Client: The target is a methyl-accepting chemotaxis protein from Gammaproteobacteria.

Target sequence: MNEITDMNAQIAAAVEQQGAVSEGINRGISSIRESADANVRTGQNNFHSATSVERLSNALSELARQFWDKRK

Starting binder: SELAKLMDKNTKKSSINDELLKKIAKAIKELFKVMADAAADDDDDDDEADAKAAKAIAKLLKQIADLVKELKKNVDEQQKIIKKITKIVASL

Folding the sequences together gives this model.
């Protein structure tokens, strides 16, 4: 009786510890995912800014062409 | 770790791209100032002043175009890094 009861208590403690370790690992993975997503968003903002600036550069070249046409 | 190295590379590329954007913004502001000043003097028969304004405008446009080319190159490299980060995160 006492040996079986002690073994059941040891099994229950091991199961609880496995649950706590799993929860900690899941929180760590979630934190890594959040950091990586924020990092990716920063890079995507650079892409959108570069696209906008390329459009603006093309418009500025056209504006300068019109300016030179006024010199006629 | 591989992920940490890629995120560091992405952060460094973002910092360089932000600096390029600031330089481009400054060059654009100067371009508008030169064009506005030239337009304000357009009743002047001074062909030498008009030629100087045209040279300044051309120089700024070239500077802007060169900075935009560099920015596009760095952003394209950054997109490759972002693709790798996204793949690793998807496997978590």
């Amino acid at each position: 009786m006492n040996e079986i009861t002690d073994m059941n208590a040891q099994i229950a403690a091991a199961v609880e510890q496995q649950g706590a370790v799993s929860e900690g690992i899941n929180r760590g993975i979630s934190s890594i995912r959040e950091s990586a997503d924020a990092n990716v968003r920063t890079g995507q903002n650079n892409f959108h800014s570069a696209t906008s600036v390329e459009r603006l550069s093309n418009a500025l070249s056209e504006l300068a062409r019109q300016f030179w046409d006024k010199r006629k | 770790s591989e992920l940490a190295k890629l995120m560091d590379k992405n952060t460094k590329k973002s910092s360089i791209n932000d600096e390029l954007l600031k330089k481009i913004a400054k060059a654009i502001k100067e371009l508008f100032k030169v064009m506005a000043d030239a337009a304000a003097d357009d009743d002047d028969d001074d062909d030498e002043a008009d030629a100087k304004a045209a040279k300044a405008i051309a120089k700024l446009l070239k500077q802007i175009a060169d900075l935009v080319k560099e920015l596009k190159k760095n952003v394209d490299e950054q997109q490759k890094i972002i693709k790798k980060i996204t793949k690793i995160v998807a496997s978590l």

Consultant: All structures and binding outcomes here are computational estimates, and none has been measured.

Client: In the first trial, how would you characterise the impact of the binder swap N10H on the bound state?

Consultant: It is predicted to be destabilised. N10, on the binder's first helix, hydrogen-bonds to target N39, including its backbone. Histidine's ring may fit poorly there, but the variant has no reliable pose to show it.

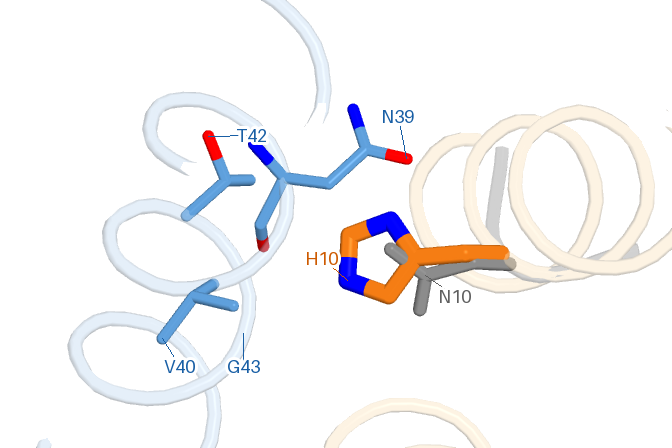
N10H near target N39, V40, T42 and G43, with the old side chain gray, the new one orange and target residues blue. These views use one predicted model apiece and draw its polar contacts as dashes; the discussion ignores those that don't recur across predictions.

Client: Does M7F+S14Q+L61N leave affinity intact?

Consultant: No, predicted affinity drops sharply. Originally, M7 rests against target S35, A36 and N39, S14 hydrogen-bonds to target N46, and L61, on the second helix, meets target L60 and A64. The swaps enlarge two side chains and make a hydrophobic one polar. With no dependable structure, the cause remains open.

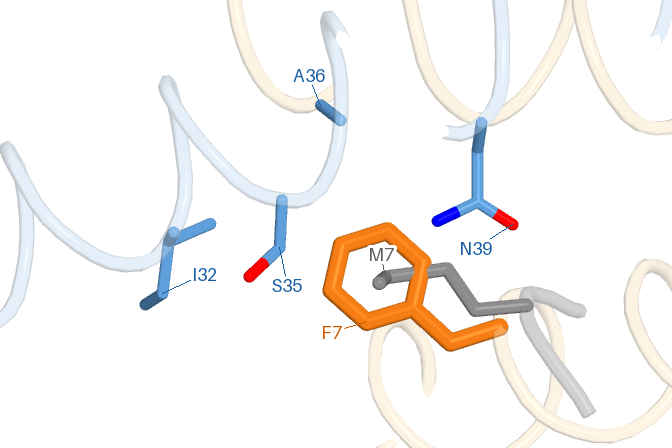
M7F beside target I32, S35, A36 and N39.

Client: Would A54K tighten or loosen the grip on the target?

Consultant: Tighten it, the predictions say. Alanine hardly reaches target W68 and R71, whereas lysine lies against W68, probably because its long hydrocarbon stem suits the aromatic ring. Binder A53 also gains contact with W68, and binder A38 a backbone hydrogen bond to R71. This becomes the current lead.

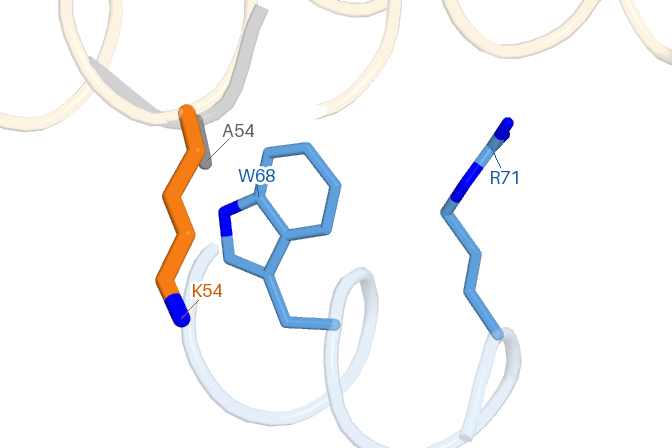
A54K with target W68 and R71.

Client: What does L31N+Q79R+I85V do to the bound state?

Consultant: It is computed to be less stable than the current lead's. The three positions keep their respective target partners, L60, F47 and V40, so the contacts alone explain little. Polar asparagine may suit L60 poorly, and valine offers V40 less surface, but neither swap is isolated.

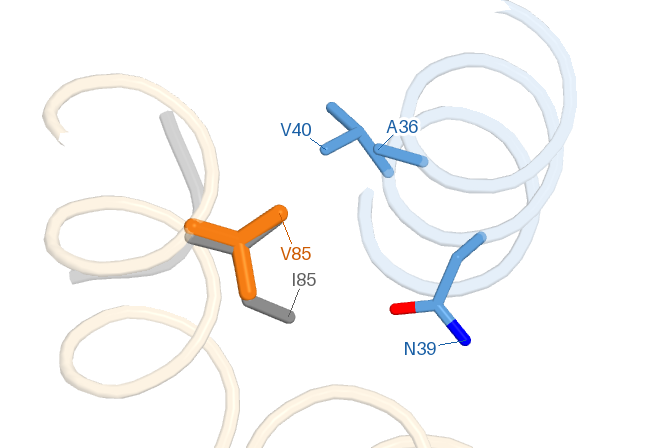
I85V near target A36, N39 and V40.

Client: Is affinity preserved with A38V+K72M?

Consultant: It is actually predicted to increase. On the first helix, valine keeps alanine's contact with target F67 and backbone bond to target R71, and adds packing against R71. On the second, methionine gives up lysine's salt bridge to target E54 but touches both E54 and target A50. Extra nonpolar contact may outweigh the lost charge pair. Both swaps join the current lead.

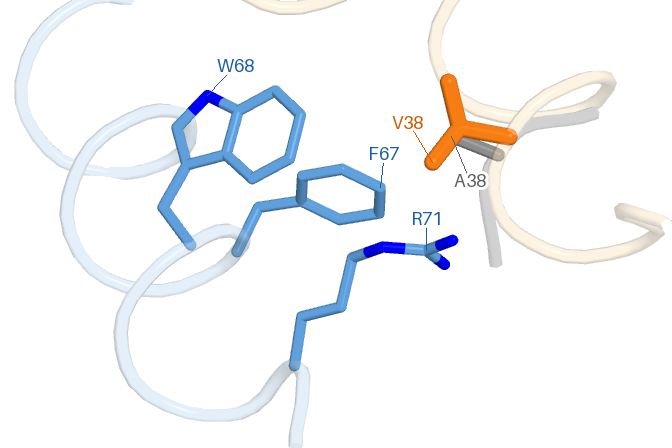
A38V beside target F67, W68 and R71.

Client: Would D50M+K54N tighten or loosen the grip?

Consultant: Loosen it, by prediction. Binder D50's salt bridge to target R71 becomes simple packing. Asparagine hydrogen-bonds to target W68 where lysine lay against it, and binder A53 loses that ring too. Either the missing charge pair or the reduced cover on W68 could be responsible.

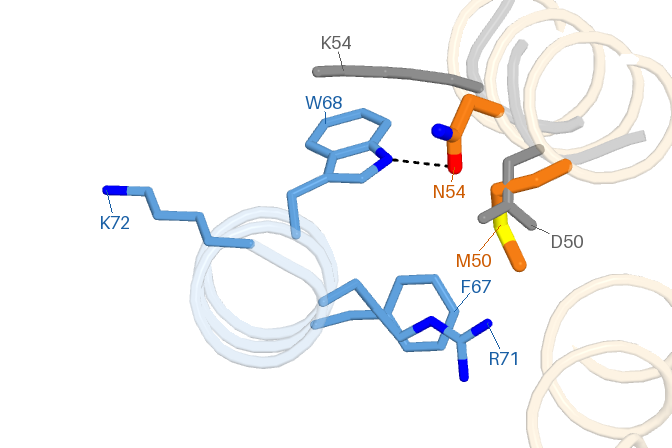
D50M+K54N with target F67, W68, R71 and K72.

Client: How does M7Q+V38A affect the bound state?

Consultant: The modelled complex is destabilised. Glutamine hydrogen-bonds to target S35 and N39 but loses methionine's packing on S35 and A36. Returning to alanine at binder position 38 removes the packing against target R71, and binder T11 and D18 lose hydrogen bonds. The new polar contacts apparently do not repay these losses.

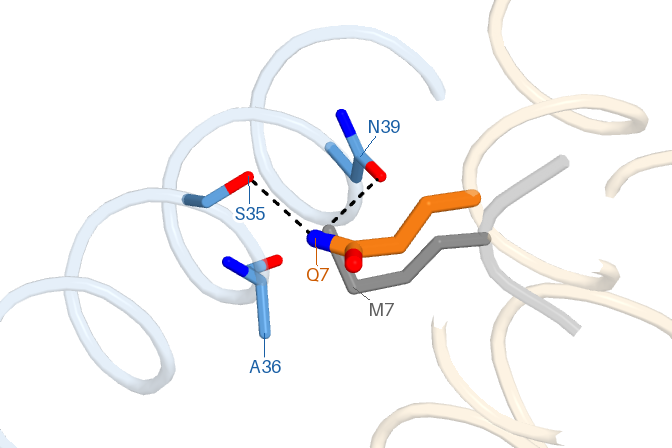
M7Q near target S35, A36 and N39.

Client: Does affinity hold up under A65P?

Consultant: No, it is expected to fall. Binder A65 only grazes target S57, and proline adds little. Proline also cannot donate a backbone hydrogen bond, so it probably distorts the second helix. Consistent with that, binder L61 shifts off target L60 and S61 toward A64, and binder A53 leaves target W68.

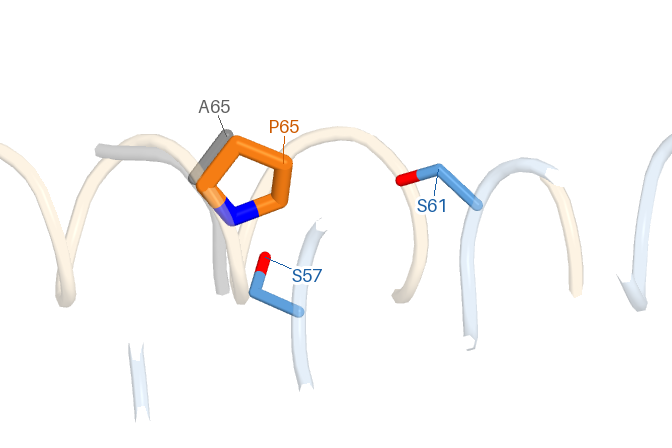
A65P beside target S57 and S61.

Client: Would N10M+V75A tighten the grip or loosen it?

Consultant: Likely neither, as modelled, so the current lead stands. Methionine touches target N39 without asparagine's hydrogen bonds. On the second helix, alanine keeps target F47 but loses valine's contacts with N46 and A50. Gains elsewhere, such as binder L71 reaching target V53, may compensate. N10's hydrogen bonds appear dispensable in this combination.

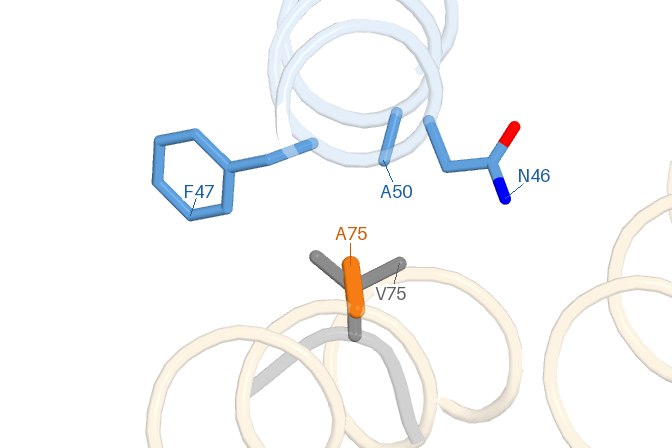
V75A with target N46, F47 and A50.

Client: What is the impact of M7H+N10L+N17L on the bound state?

Consultant: It is predicted to be destabilised. Histidine loses methionine's hold on target S35 and A36 and only brushes N39. L10 touches N39 without hydrogen bonding, while L17 improves on asparagine's faint contact with target N46. Binder T11, S14 and D18 all lose hydrogen bonds, suggesting this stretch sits less well.

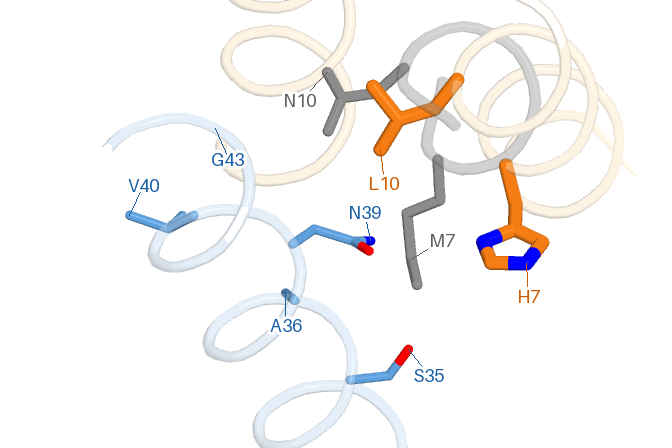
M7H+N10L near target S35, A36, N39, V40 and G43.

Client: Does N10L+L21Y+K54L leave affinity intact?

Consultant: No, computed affinity falls steeply. In the current lead, N10 bonds to target N39, L21 sits against target S49 and V53, and K54 covers target W68. Tyrosine might crowd the first helix's interface, but no trustworthy pose emerges, so the contacts cannot settle it.

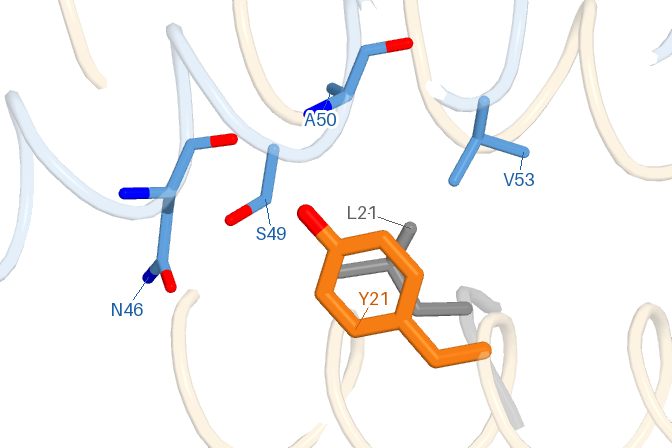
L21Y beside target N46, S49, A50 and V53.

Client: Which way would I57M+V68T move the grip?

Consultant: Toward a tighter one, in the predictions. Both swaps are on the second helix. Isoleucine touches target W68, whereas flexible methionine reaches A64, F67 and W68 together, plausibly filling that hydrophobic patch better. Threonine keeps valine's contact with target E54 and adds V53. The pair enters the current lead, with credit undivided.

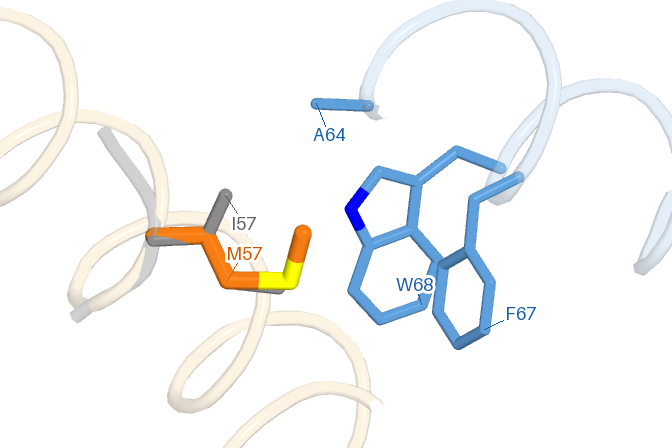
I57M with target A64, F67 and W68.

Client: How would you describe the bound state after S14T+D44N?

Consultant: Essentially unaltered in the modelling, and the current lead stays. Threonine loses serine's hydrogen bond to target N46, as does binder Q78 its own. Asparagine removes the salt bridge from binder loop residue D44 to target R71. The contacts do not explain why this costs so little.

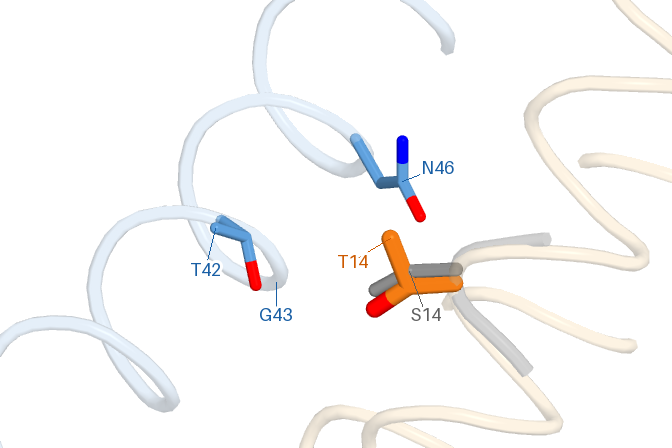
S14T near target T42, G43 and N46.

Client: Is affinity intact after N10S+N17I+V89A?

Consultant: Predicted affinity actually rises. Small serine retains a hydrogen bond to target N39, and isoleucine packs against target N46, which asparagine scarcely reached. Near the binder's end, alanine loses valine's backbone bond to target R33, while binder I85 shifts from target V40 to A36. Closer packing may help, though no swap is isolated. All three pass into the current lead.

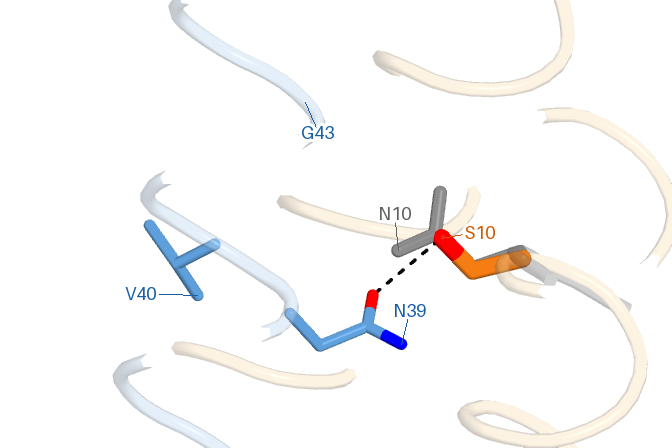
N10S beside target N39, V40 and G43.

Client: Would D50F+L61I+I64Y tighten or loosen the grip?

Consultant: Loosen it greatly, by prediction. Phenylalanine touches target W68 and R71 but forfeits aspartate's salt bridge. Binder position 61 shifts from target L60 and S61 to A64. Tyrosine extends isoleucine's contact with target S57, adding hydrogen bonds to S57 and S61 and packing on L60. Yet binder L31 loses L60, and binder V38 and A53 lose W68, so the added bulk may displace useful packing.

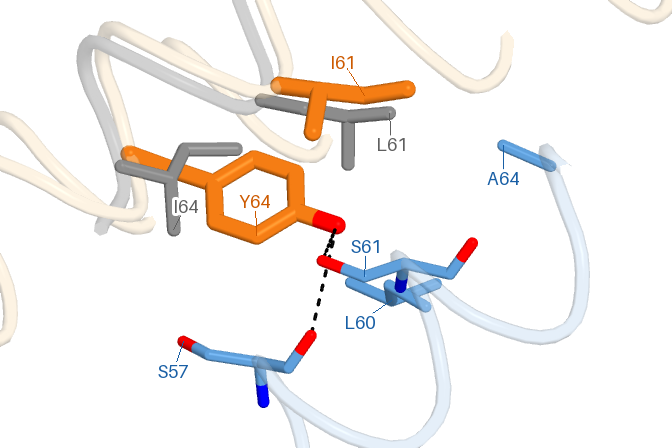
L61I+I64Y with target S57, L60, S61 and A64.

Client: What does D43S do to the bound state?

Consultant: It is predicted to be about as stable as before, so the current lead is kept. Neither aspartate nor serine makes lasting target contact from this binder loop position, which probably explains the indifference.

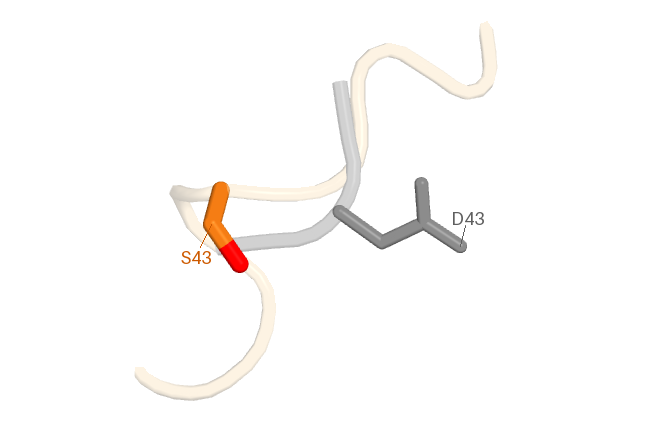
D43S, with no target residue close enough to be drawn.

Client: Which design comes out best overall?

Consultant: The one carrying N10S+N17I+A38V+A54K+I57M+V68T+K72M+V89A. It is predicted to bind far better than the start, with a confidently modelled interface.

Final binder: SELAKLMDKSTKKSSIIDELLKKIAKAIKELFKVMADVAADDDDDDDEADAKAKKAMAKLLKQIADLTKELMKNVDEQQKIIKKITKIAASL

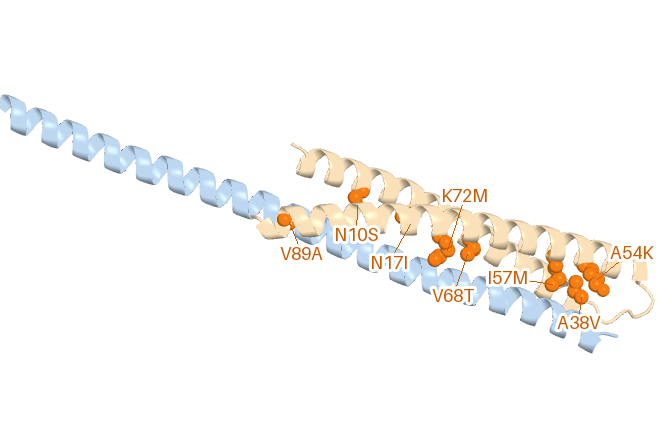
The final complex, with the target pale blue, the binder pale orange and side chains that differ from the start as orange spheres.

Client: What does this target want from a binder?

Consultant: The predictions favor two unbroken helices laying mostly nonpolar side chains along the target's helical surface. Around target F67, W68 and R71, they favor binder V38, M57 and a long side chain such as K54, the only improvement isolated by a single swap. Binder D50 supplies a salt bridge to R71, and both trials replacing it fare worse, though alongside other swaps.

In the middle, binder I28, L31, F32 and L61 cover target L60, while binder T68, L71 and M72 meet target A50, V53 and E54. Toward target S35, A36, N39 and N46, the favored combination is methionine at binder position 7, a small polar residue at 10 and nonpolar isoleucine at 17. Binder loop positions 43 and 44 seem tolerant of losing their charge.

The predictions disfavor proline within the second helix, histidine at binder position 10, and combinations that replace M7 or put tyrosine at 21 or 64. New hydrogen bonds appear to offer little when hydrophobic packing is lost along the way.